# Mutating a nanobody against peptidyl-tRNA hydrolase

The target is a fungal peptidyl-tRNA hydrolase.

Target sequence: MTLTSSPAPQTESLTTDTKPTALLSPPTTEQMPLTMFVVIRKDLAKTLSWPAGSVITQACHATAAVLHLNKDNPDVQQYLKDWKGMTKVSYEVKNETALRAVADKLTDKNIPYHMWVEQPENIITCLATVPIRKDSAGDAFKKCSLYR

Starting nanobody, numbered sequentially like the target: QVQLVETGGGLVQTGGSLRLSCKASGRPFSKLGMGWFRQAPGKERDFVAKISHDGKSTTYADSVKGRFTISRDNASNMVYLLMNNLKPEDTAVYYCAAEEGIADLPYLEEAYQYWGQGTQVTVSS

Backbone model:
Amino acid sequence: MTLTSSPAPQTESLTTDTKPTALLSPPTTEQMPLTMFVVIRKDLAKTLSWPAGSVITQACHATAAVLHLNKDNPDVQQYLKDWKGMTKVSYEVKNETALRAVADKLTDKNIPYHMWVEQPENIITCLATVPIRKDSAGDAFKKCSLYR
Amino acid sequence: QVQLVETGGGLVQTGGSLRLSCKASGRPFSKLGMGWFRQAPGKERDFVAKISHDGKSTTYADSVKGRFTISRDNASNMVYLLMNNLKPEDTAVYYCAAEEGIADLPYLEEAYQYWGQGTQVTVSS
């Protein structure tokens, strides 16, 4: 029974369907799904000619790191407990400056995230947030596009 | 690249006080979480204290609670560690560290992407 699970696309009335009267009240159990947001520099591939495997690995680094660094966070624990339903969104940004702009917005909003610095190149490549509900991010990803 | 330079280390007697300073450059200081770690001879590097980017949250290792105070001055790009009631077991190289991110487990070195060169603190009997 996932009475409190993902409401957004399947929310019949902002609520679950277990009680008819719940359709008349604010949906206290209908939260957007916990999602990890991953933001990757597109210029790794486009300008630095990194092979696809290296770029994919940056996202793996950042997501593993942020989960490790926040392992006591209840949303991280719930996200990993529900591992078959875990959701990630991979965004791209043009370059380092754009990646830092996203990071600065996350910092100002006190949203936990980790910036990955790849060695030996010693450059930032990717960031990942802890699992969050997207509406808590405000406009942090407004200028991002899905990674193609 | 963020650069961190520690100052203020030295020799101090048991029961004494010392203030370490760390100047940060290269990125807006107000976006960085700041921490102090220390490494005694032959030991692993241990967490000492962390202060959040906005200064509103601080965390201390149990061994220093009540004796050490971390603070920051965003106008001067400085983070400080005031160490009171020093003991011989506080003898170590003290490292300033900076985090580009926000993490719940500040004692983990992996959270910090940038490190200073360290400053020696020696507490004599």
């Amino acid at each position: 029974m996932t009475l409190t699970s993902s409401p957004a696309p399947q929310t019949e009335s902002l609520t679950t369907d277990t009680k008819p009267t719940a359709l008349l009240s604010p949906p206290t159990t209908e939260q957007m799904p916990l999602t990890m947001f991953v933001v990757i520099r597109k210029d790794l591939a486009k300008t630095l000619s990194w092979p696809a495997g290296s770029v994919i690995t940056q996202a793996c680094h950042a997501t593993a790191a942020v989960l490790h660094l926040n392992k006591d966070n209840p949303d991280v624990q719930q996200y990993l407990k529900d591992w078959k339903g875990m959701t990630k969104v991979s965004y791209e940004v043009k370059n380092e400056t754009a990646l830092r702009a996203v990071a600065d917005k996350l910092t100002d909003k006190n949203i936990p995230y980790h910036m990955w610095v790849e060695q030996p190149e010693n450059i930032i490549t990717c960031l990942a947030t802890v699992p969050i509900r997207k509406d808590s991010a405000g406009d942090a990803f407004k200028k991002c596009s899905l990674y193609r | 690249q963020v650069q961190l330079v520690e100052t203020g280390g030295g020799l101090v007697q048991t029961g004494g006080s010392l203030r370490l300073s760390c100047k940060a450059s290269g990125r807006p200081f107000s976006k960085l979480g700041m921490g102090w770690f220390r490494q005694a001879p032959g030991k692993e590097r241990d967490f000492v204290a962390k202060i959040s980017h906005d200064g509103k949250s601080t965390t201390y290792a149990d061994s220093v609670k009540g004796r050490f105070t971390i603070s920051r001055d965003n106008a001067s790009n400085m983070v400080y560690l005031l160490m009171n009631n020093l003991k011989p077991e506080d003898t170590a190289v003290y490292y300033c560290a900076a985090e580009e991110g926000i993490a719940d487990l500040p004692y983990l070195e992996e959270a910090y992407q940038y490190w200073g060169q360290g400053t020696q603190v020696t507490v004599s009997s």

All structures and binding outcomes here are computer predictions, not measurements.

## Trial 1: G101A + D104I

Does G101A + D104I tend to improve or spoil binding?

Prediction: It spoils it badly, and both mutations are dropped.

In the binder's CDR3 loop, Gly101 only grazes target Tyr113, while Asp104 hydrogen-bonds to target Asn70 and Asn73. The variant has no reliable pose. Isoleucine may suit that polar patch poorly, or the loop may need glycine's flexibility.

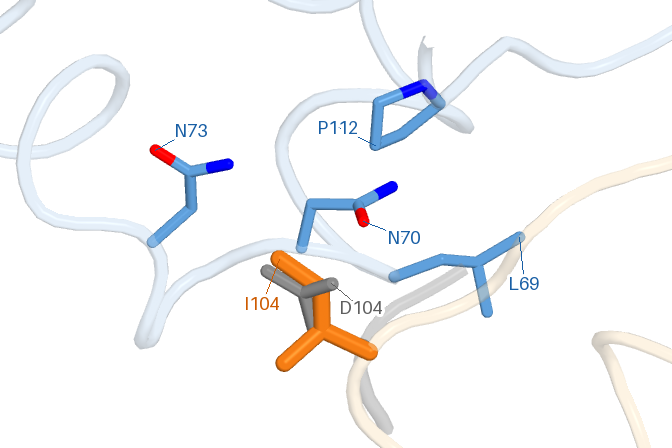
D104I near target Asn70 and Asn73, with the old side chain gray, the new one orange and target residues blue. Here and below, any dashes link polar atoms that lie close in one sampled model; some don't hold up in repeat predictions, and the text doesn't count them.

## Trial 2: I102L + D104S

Does I102L + D104S improve binding, or is it a liability?

Prediction: It improves binding, giving a new best design so far.

In CDR3, Leu102 still rests against target Asn110 and Pro112, trades Thr107 for Ile111, and loses a backbone hydrogen bond to Tyr113. Binder Ser104 keeps the backbone bond to target Asn70 and swaps Asn73 for Asp72 as a partner. Removing a negative charge near Asp72 may help, but this trial cannot separate the mutations.

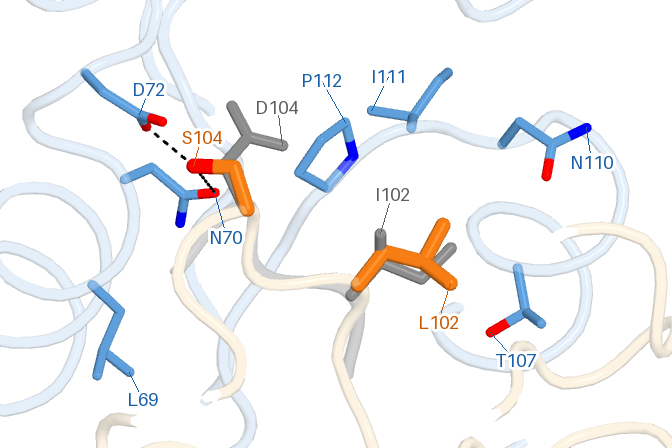
I102L + D104S with target Asn70, Asp72, Asn110 and Pro112.

## Trial 3: L102S + L105A

Good or bad for binding: L102S + L105A?

Prediction: Very bad. Both leucines stay.

Binder Leu102 lies against target residues 110 to 112, and its CDR3 neighbor Leu105 covers target Leu69, Lys71 and Asp72. Shrinking both leaves no dependable pose, plausibly because too much nonpolar surface disappears.

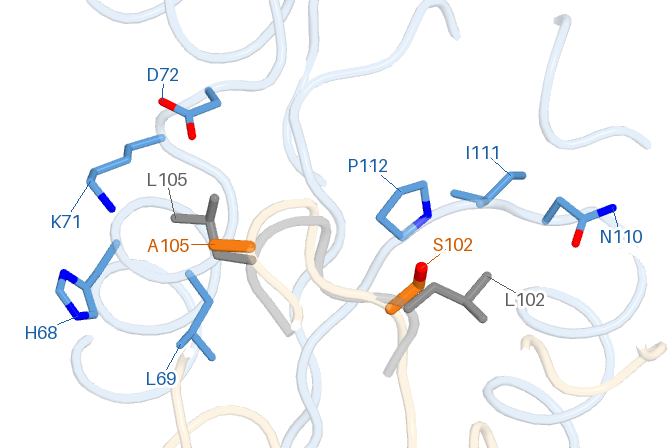
L102S + L105A with target Leu69, Lys71, Asn110 and Pro112.

## Trial 4: L102M

Is the interaction likely to be reinforced by L102M?

Prediction: Yes, likely reinforced. This becomes the best design so far.

Binder Met102 keeps target Asn110 and Pro112 but gives up Ile111. Methionine's flexible chain might fit more comfortably than leucine's fork, though the contacts do not explain the gain.

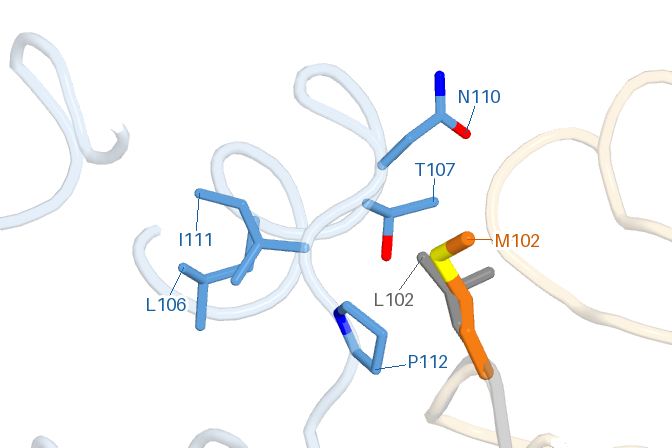
L102M beside target Asn110, Ile111 and Pro112.

## Trial 5: R27S + A111P

Would R27S + A111P tend to help or hurt binding?

Prediction: It hurts severely, so neither is kept.

Binder Arg27, in CDR1, forms a salt bridge with target Asp104, and CDR3's Ala111 touches target Leu69. No convincing pose remains. Serine cannot make that salt bridge and proline restricts the backbone, so either could be responsible.

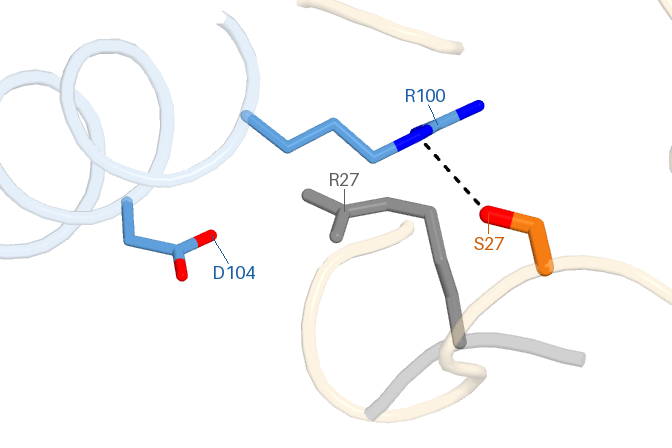
R27S with target Arg100 and Asp104.

## Trial 6: M102W + S104Y

Is M102W + S104Y an improvement or a liability?

Prediction: A serious liability. The pair is discarded.

Binder Met102 sits against target Asn110 and Pro112, while Ser104 bonds to target Asn70 and Asp72. With aromatic rings at both positions, the complex cannot be placed reliably, perhaps because of crowding.

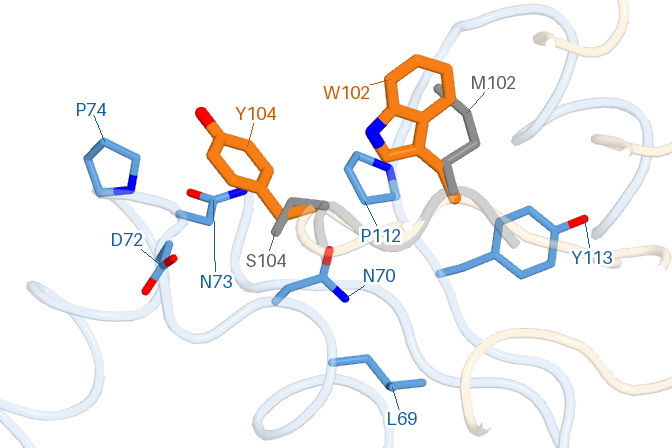
M102W + S104Y near target Asn70, Asp72 and Pro112.

## Trial 7: E110I + A111Q

Good or bad for binding: E110I + A111Q?

Prediction: Bad, and neither is carried forward.

In CDR3, Glu110 hydrogen-bonds to target His68, whereas Ile110 leans on target Leu69 and Trp116. Binder Gln111 touches Leu69 as alanine did. Nearby contacts appear, but binder Glu100 loses its backbone bond to target Met115. The new packing apparently cannot repay the lost hydrogen bonds.

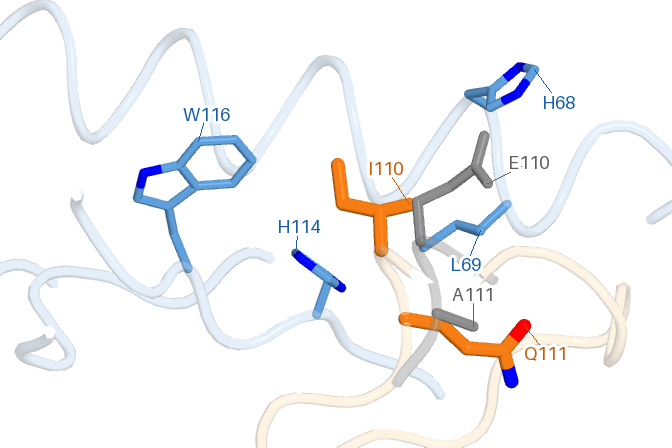
E110I + A111Q with target His68, Leu69 and Trp116.

## Trial 8: S52W

Is S52W likely to strengthen the interaction?

Prediction: No, it is likely left as is. Serine is retained.

Binder Ser52, in CDR2, has no lasting contact with the target. Tryptophan reaches target Lys19 and Pro20, but this extra touch seems to add little.

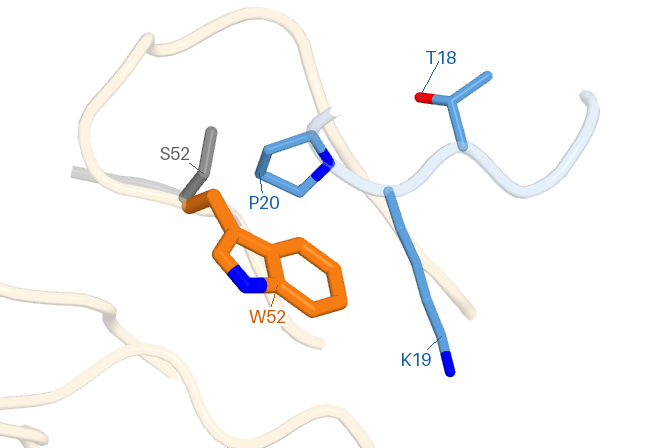
S52W near target Lys19 and Pro20, with the old binder laid onto the new pose.

## Trial 9: S104T

Does S104T tend to improve or spoil binding?

Prediction: It tends to spoil it, so Ser104 stays.

Binder Thr104 makes the same hydrogen bonds to target Asn70 and Asp72, leaving the decline unexplained by contacts. Its extra methyl group may be awkward in this part of CDR3.

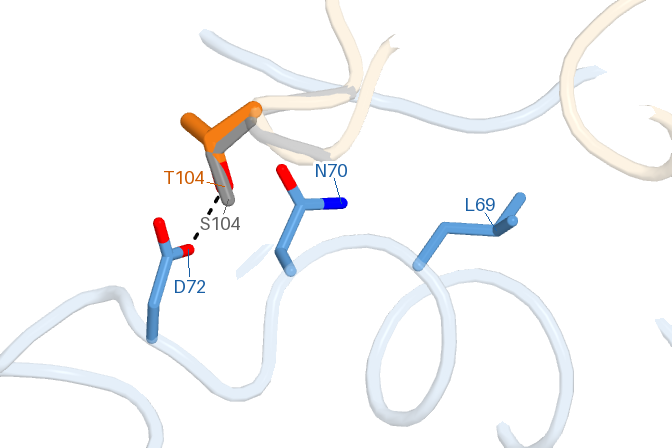
S104T beside target Asn70 and Asp72.

## Trial 10: H53K

Does H53K improve binding, or is it a liability?

Prediction: It is a major liability and is dropped.

Like histidine, lysine at this CDR2 position lies against target Thr107, and it adds a hydrogen bond to Asn110. Despite some gains elsewhere, binder Glu100 loses both its backbone bond and its packing with target Met115, and binder Arg27 stops packing against target Arg100. The longer side chain may shift how the whole nanobody sits.

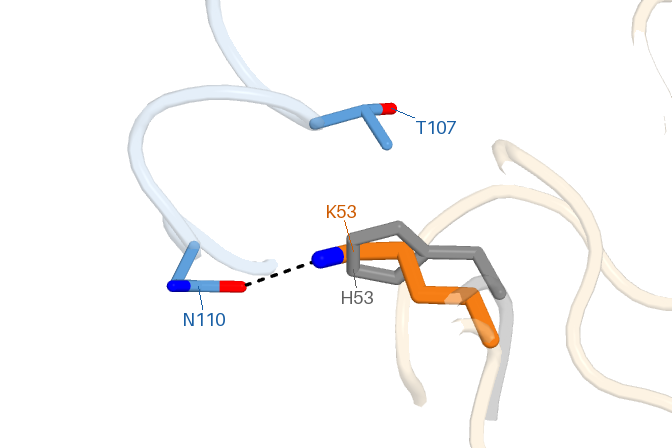
H53K with target Thr107 and Asn110.

## Trial 11: L105V

Good or bad for binding: L105V?

Prediction: Bad. Leucine remains.

Binder Val105 keeps its backbone bond and packing with target Leu69 but no longer reaches Lys71 or Asp72. Its CDR3 neighbors add contacts with Leu69, yet leucine's extra length appears to matter more.

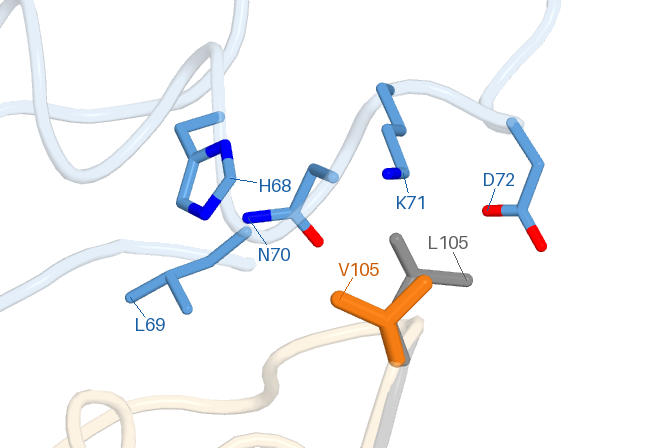
L105V with target Leu69, Lys71 and Asp72.

## Trial 12: R27Y + L105Y

Is the interaction likely to be reinforced by R27Y + L105Y?

Prediction: No, likely undermined by a wide margin. Both are set aside.

Binder Tyr27 replaces the salt bridge to target Asp104 with a hydrogen bond. Binder Tyr105 touches target Lys71 and Asp72 but loses Leu69, whose backbone now bonds to binder Ser104. Binder Glu110 also loses its bond to target His68. Either tyrosine could be at fault.

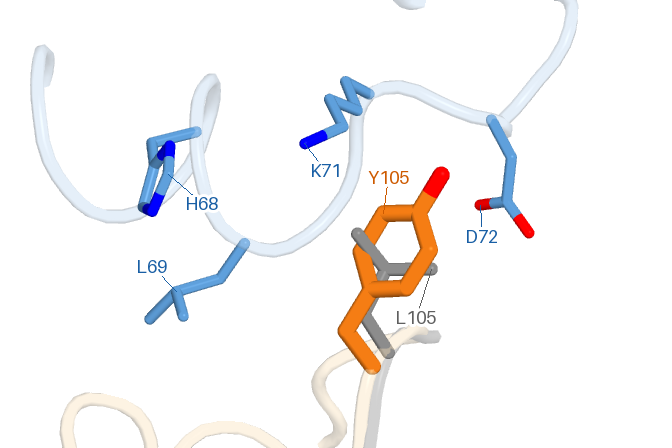
L105Y with target Leu69, Lys71 and Asp72.

## Trial 13: S104N

Would S104N tend to help or hurt binding?

Prediction: It tends to hurt, and is not adopted.

Binder Asn104 keeps the backbone bond to target Asn70 and adds one to Leu69, but loses Asp72. Binder Leu105 also lets go of Asp72, while Glu100 stops packing on target Met115 and Glu110 loses its bond to target His68. As with threonine, something larger than serine seems to fit less well.

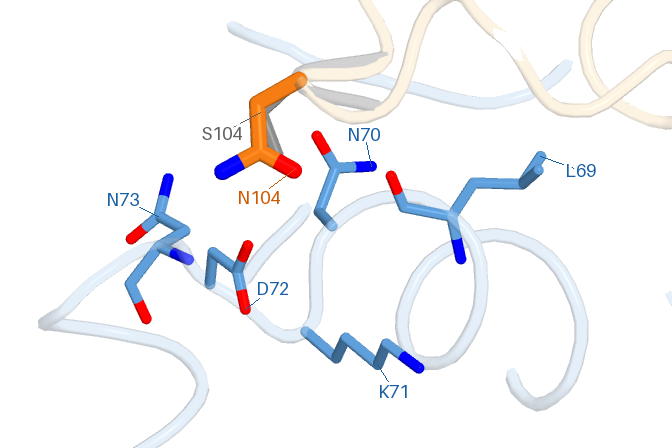
S104N beside target Leu69, Asn70 and Asp72.

## Trial 14: S52W + M102I

Is S52W + M102I an improvement or a liability?

Prediction: An improvement, and both enter the best design so far.

Binder Trp52 makes no lasting target contact this time. Binder Ile102 holds target Asn110 and Pro112 and restores the backbone bond to Tyr113. Since S52W alone was neutral, isoleucine is the likelier cause. Branching close to the backbone favors an extended shape, which may suit pairing with this target strand.

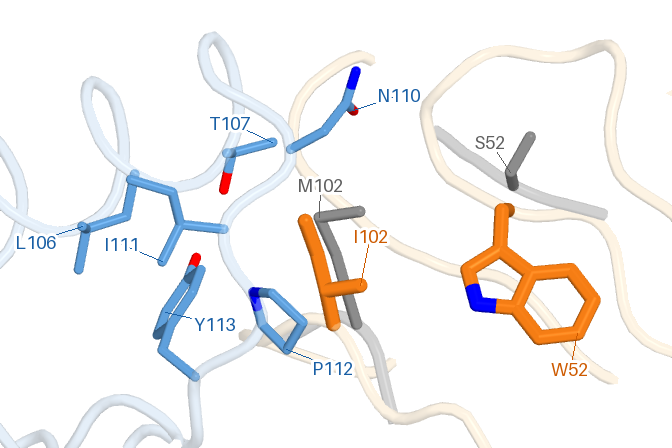
S52W + M102I, shown with target Asn110, Pro112 and Tyr113.

## Trial 15: R27K + L105G

Good or bad for binding: R27K + L105G?

Prediction: Very bad. Neither is kept.

Lysine preserves the charge that binder Arg27 offers target Asp104, but glycine removes the side chain covering target Leu69, Lys71 and Asp72. No trustworthy pose emerges. The valine result makes L105G a natural suspect, although R27K may contribute.

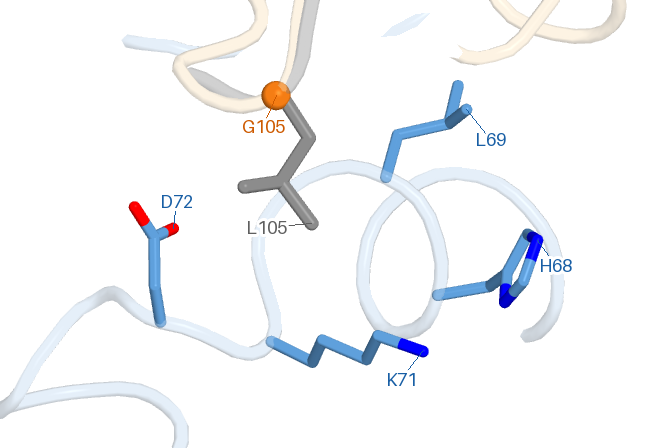
L105G near target Leu69, Lys71 and Asp72, with the variant laid onto the earlier design's pose.

## Trial 16: I102H + Q113V

Is I102H + Q113V likely to strengthen the interaction?

Prediction: No, it likely weakens it greatly. Both are discarded.

Binder His102 keeps isoleucine's contacts and adds a hydrogen bond to target Asn110 and packing against Tyr113. Also in CDR3, Val113 still touches target Val117 but cannot make glutamine's bond to the Met115 backbone. Binder Arg27 loses its salt bridge, His53 its bond to target Asn110, and Glu100 its packing on target Met115. These scattered losses may outweigh the local gains.

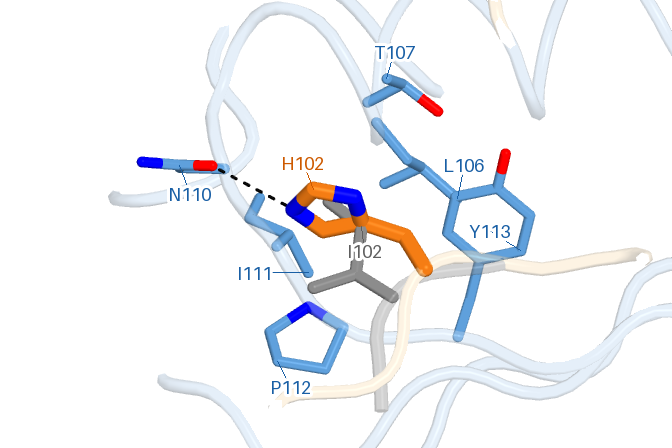
I102H with target Asn110, Pro112 and Tyr113.

## Trial 17: A103Q + Y114K

Does A103Q + Y114K tend to improve or spoil binding?

Prediction: It spoils it badly, so the pair is dropped.

In CDR3, Ala103 just brushes target Leu69 and Asn70. Glutamine presses against both and hydrogen-bonds to target His114 and the Tyr113 backbone. However, binder Lys114 loses tyrosine's bond to target Arg100, which may repel it, and binder Gln1 loses target Asn122. The blame cannot be assigned to one mutation.

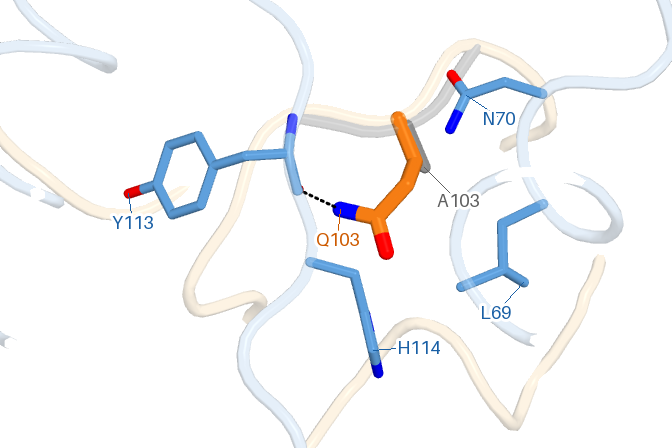
A103Q with target Leu69, Asn70, Tyr113 and His114.

## Trial 18: A103R

Does A103R improve binding, or is it a liability?

Prediction: It is a severe liability. Alanine stays.

Binder Ala103 makes only light contact with target Leu69 and Asn70, yet arginine leaves no credible pose. There may be too little room for a long, charged side chain.

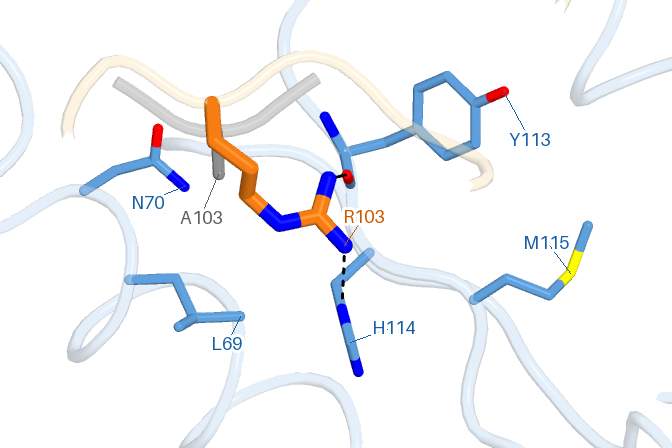
A103R near target Leu69, Asn70 and His114.

## The final design

The best design overall comes from trial 14: QVQLVETGGGLVQTGGSLRLSCKASGRPFSKLGMGWFRQAPGKERDFVAKIWHDGKSTTYADSVKGRFTISRDNASNMVYLLMNNLKPEDTAVYYCAAEEGIASLPYLEEAYQYWGQGTQVTVSS

It has a confidently modelled interface and is predicted to bind far better than the start. Position 102 has returned to isoleucine, so only S52W and D104S differ. Given the neutral result for S52W alone, D104S probably supplies most of the gain.

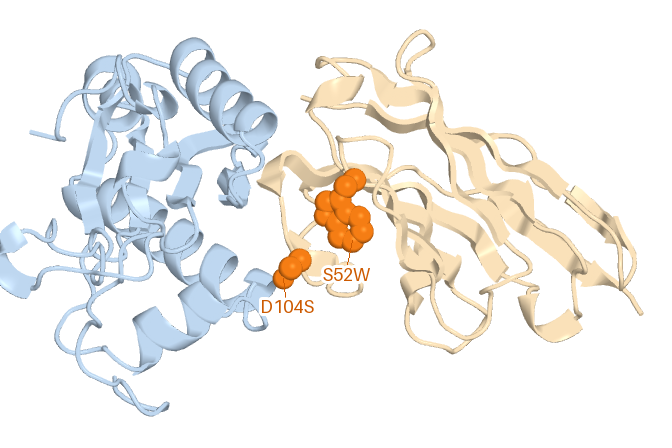
The final complex, with the target pale blue, the binder pale orange and the side chains that differ from the start as orange spheres.

## What this target wants

The predictions favor a CDR3 that pairs with the backbone of the target's strand. Binder Glu100 and Gln113 bond to target Met115, while Ile102 bonds to target Tyr113 and lies against Asn110 and Pro112. A medium-sized nonpolar side chain suits position 102, with isoleucine apparently best.

Along target residues 69 to 72, they favor small side chains at binder 103 and 104: alanine, then serine to bond with target Asn70 and Asp72. Binder 105 does best with leucine, which spans target Leu69, Lys71 and Asp72.

The favored design also keeps its polar partners. Binder Arg27 and Lys31 form salt bridges with target Asp104 and Asp108, binder Glu100 and Tyr114 engage target Arg100, and binder His53 holds target Thr107 and Asn110. Of these binder residues, only His53 was mutated alone.

The predictions argue against arginine at binder 103, enlarging Ser104, shortening Leu105 and placing lysine at 53. Added contacts are no guarantee of progress, especially when they come with losses at target Met115.